The binder covers a patch on a thioesterase from Phnomibacter: the largely hydrophobic face of a helix, bordered by strands and loops. The binder is a nanobody, and both chains are numbered sequentially, not by an antibody scheme. All structures and binding effects here are computed estimates that experiments would have to confirm.

Target: MPRIKIPQLSHYPFSVDIPVRISDLNYADHVGNDSFLSIMHDARMLYLMSRGYSEMNVEGFGLIMADAGVEYKAQLKYGDVVKVEVGLDDFSSVGFDVYYRLTVQRNGQHKIAALGKTGMVLFDFQAQKMTPISDELKARLIG

Starting binder: EVQLVESGGGVVQPGGSLRLSCVASRINVSGSNMAWYRQTPGNQRDWLATILSSGFAVYADSVKGRFTVSRDNAKNTVYLQMNSLRPEDTALYYCRDVDGDYWGQGTLVTVSS

In silico complex, binder last:
């Protein structure tokens, strides 16, 4: 398999600052790789909240993660505040990708710590099937 | 069933302060992502602030620096401290359990001179 490469979007309509928690640290006092996914999850949830949604309720439907990828570029340390920029792209009939850019300020410089992507599918839990994303819902998600 | 009951709304002059409370039952706020929203007539609900299950608080730009979300786990209550209130803060304020998608009935805040 080729190495994971996560593109950067030209525009991220949402950002949030998430501090590194003591529980995110690994044995060497750096953020563990699994903790990047946790930080991304918090940012995605906050993005949906800003649209009045949640992962369990996007206009009566839910979102299921179909895949996830992370390109690690630098370590995060306790005391860092991670700026997570979130944008949506690659819409299909039933899904879309969420793109994440994680940066820190270190010694007066912006530094990308990771790039991430999660594939999301709109799902009707009552009918137990994928559900089409209307043009109207797409517009409300993108905002 | 889960219930969220907001209180603490009222009439206040511009520049004033209010503290809203959201008392939860049938869930523990300590393990939940809890959020505050507001709504004016004819508009969608606007997200204001979230206290994550970790205890970390995140704010919308419109209220950052003026509003503070907190929780008291022993009282199973989430608070919204609102300072430096402006007439545009007049709205019906809702508490939400995000993961379960439960909403309270709302508490009315009116900011007028």
């Amino acid at each position: 398999m080729p190495r994971i490469k996560i593109p950067q979007l030209s525009h991220y309509p949402f950002s949030v600052d998430i501090p590194v928690r003591i529980s995110d640290l690994n044995y060497a006092d750096h953020v563990g790789n699994d903790s990047f996914l946790s930080i991304m999850h918090d940012a995605r949830m906050l993005y949906l909240m800003s649209r009045g949604y949640s992962e369990m309720n996007v206009e009566g439907f839910g979102l299921i993660m179909a895949d996830a990828g992370v390109e690690y570029k630098a370590q995060l340390k306790y005391g860092d505040v991670v700026k997570v920029e979130v944008g949506l792209d690659d819409f299909s009939s039933v899904g879309f990708d969420v793109y994440y850019r994680l940066t820190v300020q270190r010694n007066g410089q912006h530094k990308i710590a990771a790039l991430g992507k999660t594939g999301m599918v709109l799902f009707d839990f009552q009918a137990q099937k994928m559900t089409p994303i209307s043009d109207e819902l797409k517009a409300r998600l993108i905002g | 069933e889960v219930q969220l009951v907001e209180s603490g709304g009222g009439v206040v002059q511009p520049g004033g302060s209010l503290r809203l409370s959201c008392v939860a039952s049938r869930i523990n706020v300590s393990g939940s992502n809890m959020a505050w929203y507001r709504q004016t007539p004819g508009n969608q609900r606007d997200w204001l602030a979230t206290i994550l299950s970790s205890g970390f608080a995140v704010y919308a730009d419109s209220v950052k620096g003026r509003f503070t979300v907190s929780r008291d786990n022993a009282k199973n209550t989430v608070y919204l401290q609102m300072n430096s209130l402006r007439p545009e803060d007049t709205a019906l304020y809702y508490c939400r359990d995000v993961d379960g998608d439960y909403w309270g009935q709302g508490t009315l805040v009116t900011v007028s001179s």

At the outset, the binder's N33, W47, T50, V58 and V98 lie against the target's helix, around M45, L46 and M49. Its F56 rests on target P19, while Y37, R96 and D101 supply hydrogen bonds. Each step makes replacements in the running best, initially this design.

Would N33H with R96T be a step backward for this binder?

Prediction: Yes, binding worsens. In the starting design, N33 in CDR1 packs against target M45, and R96 in CDR3 hydrogen-bonds to the backbone of target Y53. The variant has no reliable pose. Threonine may be too short for that bond, but either replacement could be responsible.

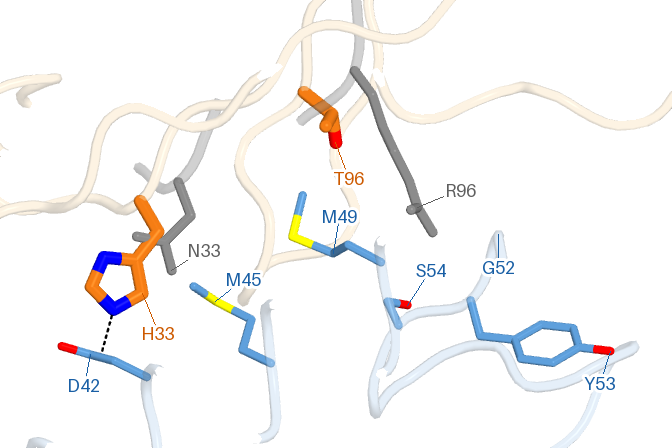
N33H and R96T near target M45, M49 and Y53, with old side chains gray, new ones orange and target residues blue. Throughout, dashed lines are the polar contacts of just the one model drawn; the text follows the consensus of the predictions, so the two can differ.

What impact does F56A have on binding strength?

Prediction: It increases greatly. The CDR2 phenylalanine lay against target P19; alanine keeps that contact and adds R21. Framework W47 also moves its packing from target S50 to L46. Removing the ring may let the loop settle closer. F56A joins the running best.

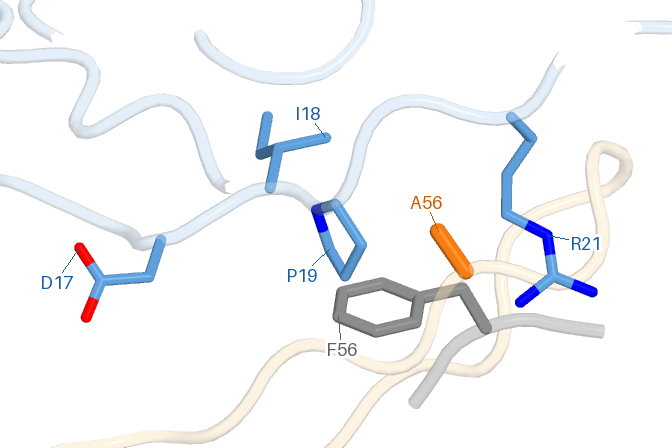
F56A beside target P19 and R21.

Can you tell me if G55E with R96L compromises binding?

Prediction: Yes, severely. G55 in CDR2 grazed target R21, and R96 now only brushed M49, Y53 and S54. Neither new side chain holds a contact, although framework Y37 gains packing on target M49. Such faint lost contacts hardly explain so large a drop.

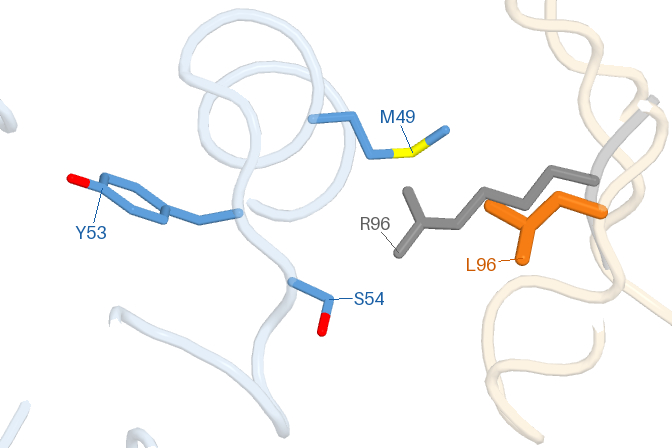
R96L with target M49, Y53 and S54.

Will the target be bound less tightly after S54N and G100Y?

Prediction: No, about equally tightly. The binder's S54, in CDR2, only skimmed target R21, whereas asparagine packs against it and makes a backbone hydrogen bond. CDR3 position 100 finds no lasting partner as glycine or tyrosine. The added contacts bring no net gain, so the running best stands.

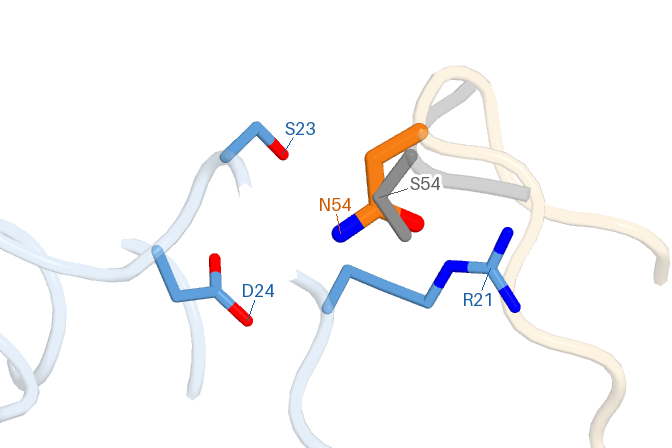
S54N near target R21, S23 and D24.

Would D99W set this binder back?

Prediction: Yes, binding worsens. The CDR3 aspartate lightly touched target M45, and tryptophan makes no stable contact. A large hydrophobic ring presumably offers little without a surface to bury itself against.

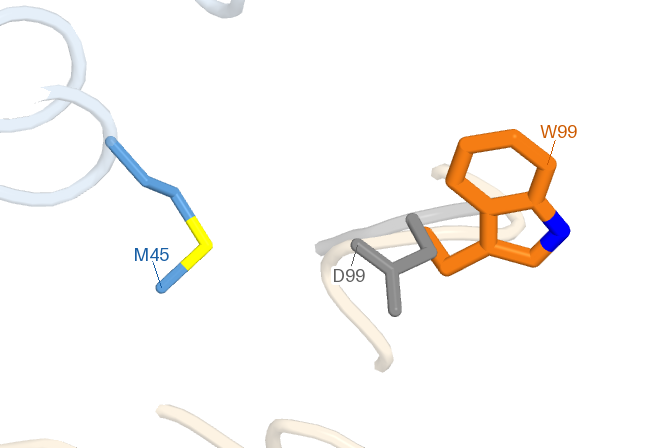
D99W and target M45.

How do N33H and S54E affect binding strength?

Prediction: It decreases sharply. Histidine packs on target M45, as asparagine did. Glutamate turns a glancing contact with target R21 into a salt bridge, but also approaches the negatively charged D42. The binder's L52 loses target D42, and its A56 loses P19 and R21, while W47 regains S50. Repulsion may unsettle CDR2, though histidine's share cannot be separated out.

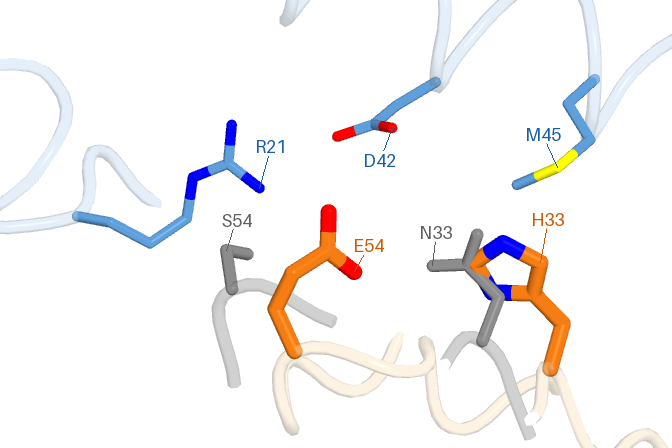
S54E and N33H with target R21, D42 and M45.

Does G31L compromise binding?

Prediction: Yes, it does. This CDR1 position keeps no contact with the target before or after, so the contacts offer no explanation. The loop may need glycine's backbone freedom.

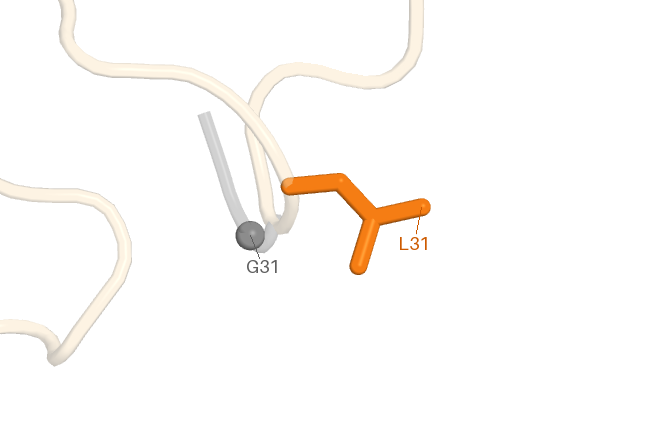
G31L, with no target residue close enough to draw.

Will the target be held less tightly after S54M?

Prediction: Yes, far less tightly. Serine sat at the edge of target R21, and with methionine no dependable pose emerges. Since the design tolerated asparagine and suffered with glutamate, each in a paired change, this spot may disfavor long side chains.

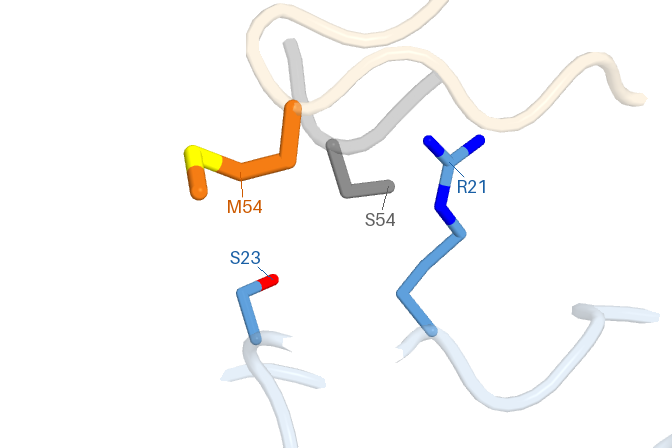
S54M near target R21 and S23.

Would A57T with G100Y be a step backward?

Prediction: No, a step forward. The pose shifts, and CDR2 position 57 goes from brushing target D17 and P19 to brushing V16 and L46. Where glycine had no partner, Y100 packs on target M56, a sulfur-containing side chain that suits an aromatic ring.

Elsewhere, the binder's N33 gains target M49, L52 gains M45 and W47 gains S50, while W47 and T50 lose L46 and A56 loses P19. Tyrosine found no partner when paired with S54N, so its contact may depend on the new pose. Neither replacement can be credited alone, and both enter the running best.

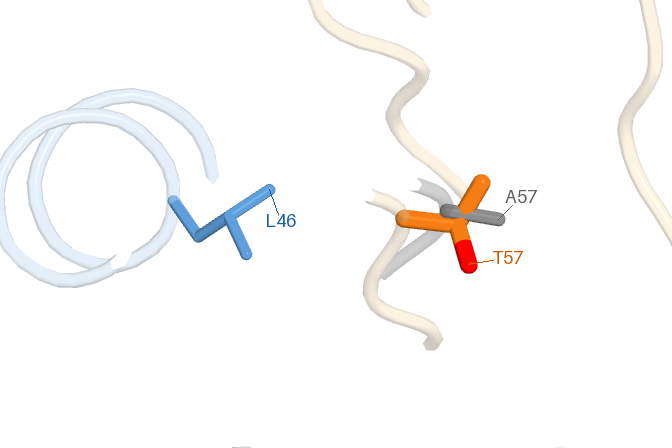
A57T near target L46, with the old binder laid onto the new pose.

What does L52S do to binding strength?

Prediction: It decreases greatly. This CDR2 leucine spans target D42, M45, L46 and M49. Serine hydrogen-bonds to D42 but packs only on L46. The pose shifts, bringing some new packing elsewhere but costing the binder's R96 its hydrogen bond, which in the running best goes to the backbone of target G52. One polar bond apparently cannot replace broad hydrophobic cover of the helix.

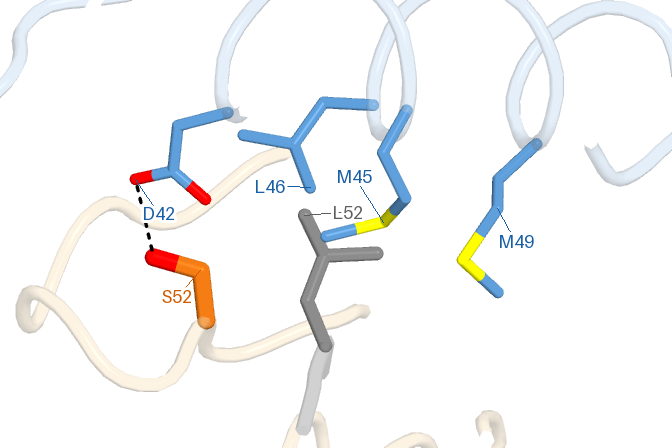
L52S against target D42, M45, L46 and M49.

Can you tell me whether T57Q compromises binding?

Prediction: Yes, badly. Threonine's light touch on target V16 and L46 becomes an equally light one on D17 and P19. As the pose moves, the binder's Y37, W47 and T50 gain helix contacts, but L52 loses target M45 and L46, and N33 loses M49. Position 57 seems to matter through how it seats its neighbors.

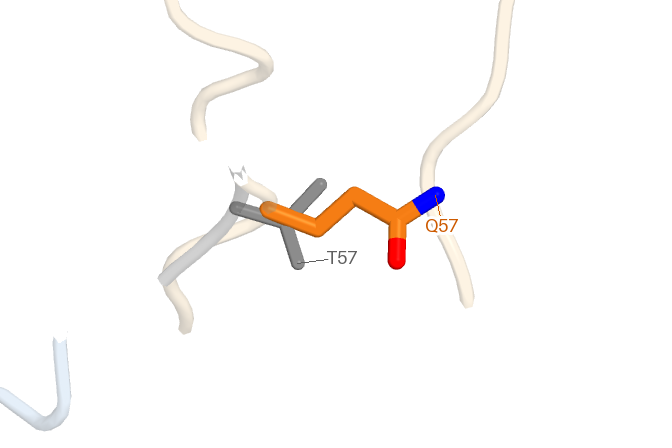
T57Q, with the old binder laid onto the new pose and no target residue close enough to draw.

Will the target be bound less tightly after R96G?

Prediction: Yes, much less tightly. Arginine reaches the backbone of target G52 with a hydrogen bond. Glycine has no side chain to offer, and the variant cannot be placed with confidence. Arginine may both anchor CDR3 and support its shape.

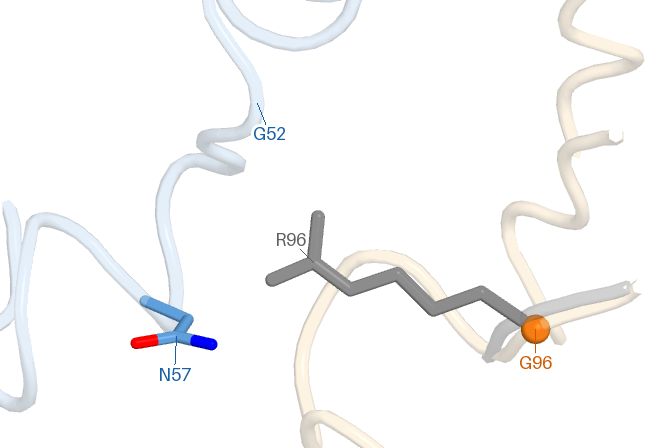
R96G near target G52 and N57, with the variant laid onto the earlier design's pose.

Would D99E with Y100E be a setback?

Prediction: Yes, binding worsens greatly. In the running best, D99 hydrogen-bonds to the target's S54, and both D99 and Y100 pack on target M56. With two glutamates, the pose becomes uncertain. A longer acid could misplace the bond, and a charged group is a poor substitute for a ring against methionine, but the two effects are not separated.

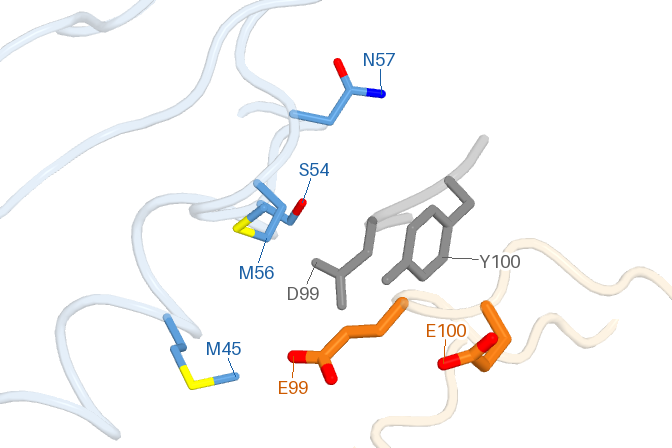
D99E and Y100E with target M45, S54, M56 and N57.

What is the impact of R96I on binding strength?

Prediction: It falls steeply. Isoleucine cannot make arginine's hydrogen bond to target G52 and finds no other steady contact. The binder shifts: Y37 and W47 gain helix contacts, while N33 and T50 lose target M49 and L52 loses M45. Taken with glycine, this suggests that the position needs arginine's reach and polar tip, and that hydrophobic bulk will not do.

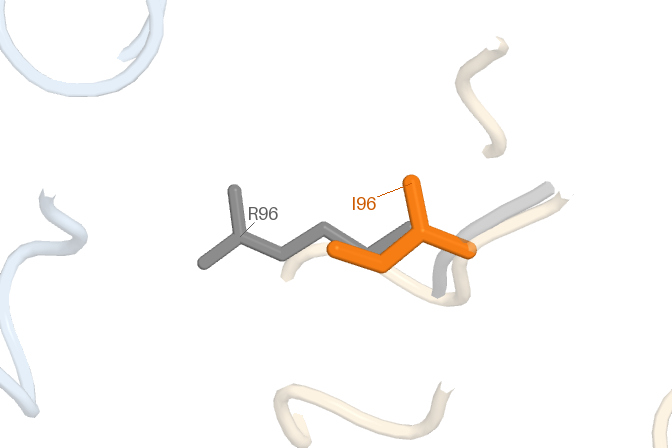
R96I, with the old binder laid onto the new pose and no target residue close enough to draw.

Does V58A compromise binding?

Prediction: It doesn't; it strengthens it greatly. The CDR2 valine packed on target F14, V16 and L46, and alanine keeps only L46. However, the binder's T50 recovers its own contact with L46. The smaller side chain may let CDR2 fit the helix better, outweighing the lost strand contacts. V58A is carried into the running best.

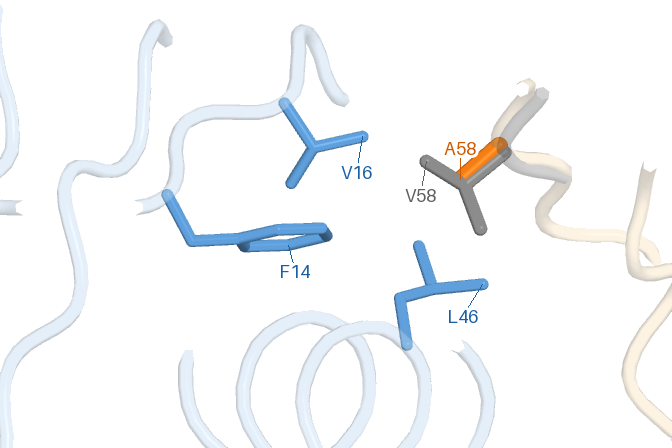
V58A beside target F14, V16 and L46.

Will the target be held less tightly after S54R and D101E?

Prediction: Yes, far less tightly. The binder's S54 by now hydrogen-bonds to target D42. Arginine forms salt bridges with target D24 and D42, packs on D42 and R21, and makes a backbone hydrogen bond to R21, but brings its positive charge close to R21's. CDR3 position 101 only grazes target N57 either way.

The binder's N33, T50 and L52 all lose target M49, although W47 gains it and A56 gains I18. A long side chain at 54 may again disturb the fit, but D101E could contribute.

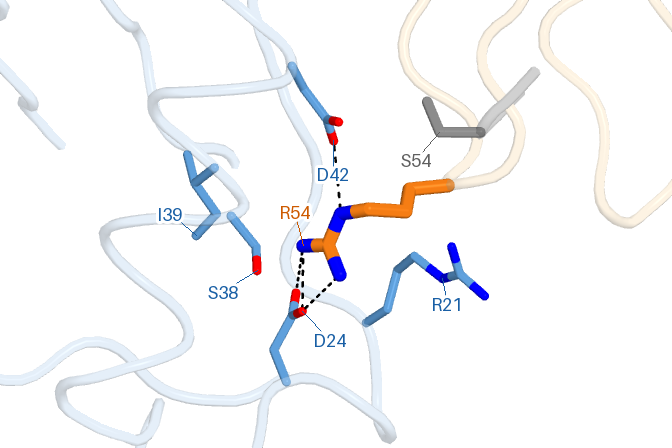
S54R among target R21, D24 and D42.

The best design overall carries F56A, A57T, V58A and G100Y. It has a confidently modelled interface and is predicted to bind far better than the start.

Final binder: EVQLVESGGGVVQPGGSLRLSCVASRINVSGSNMAWYRQTPGNQRDWLATILSSGATAYADSVKGRFTVSRDNAKNTVYLQMNSLRPEDTALYYCRDVDYDYWGQGTLVTVSS

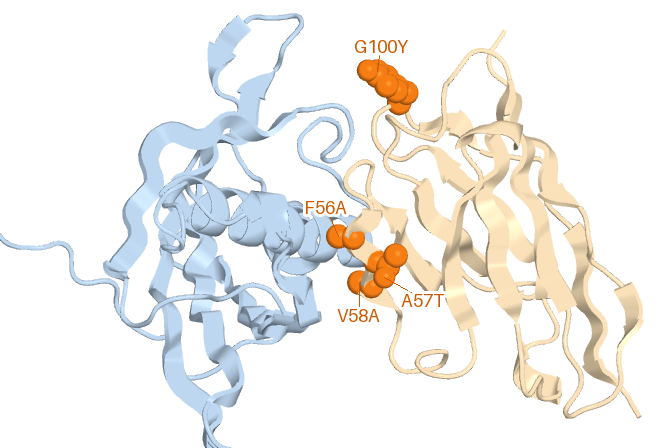
The whole final complex, with the target pale blue, the binder pale orange and the side chains that differ from the start as orange spheres.

So what does this target want from a binder? The predictions favor close cover of its helix at M45, L46 and M49, with a hydrophobic leucine at binder position 52, flanked by N33 and T50. In the same CDR2 loop they favor small side chains: alanine at 56 and 58, compact threonine at 57, and a short polar residue at 54, where serine bonds to target D42.

In CDR3, they favor arginine at 96 to reach the backbone of target G52, and valine at 98 against target M49 and Y53. The best design also keeps aspartate at 99, bonded to the target's S54, and tyrosine at 100 against target M56.

They disfavor replacing the binder's R96, L52 or G31, enlarging its residues at 57 or 99, and putting long side chains at its position 54, even ones that form salt bridges. Extra contacts at the rim seem to be worth less than a good fit on the helix.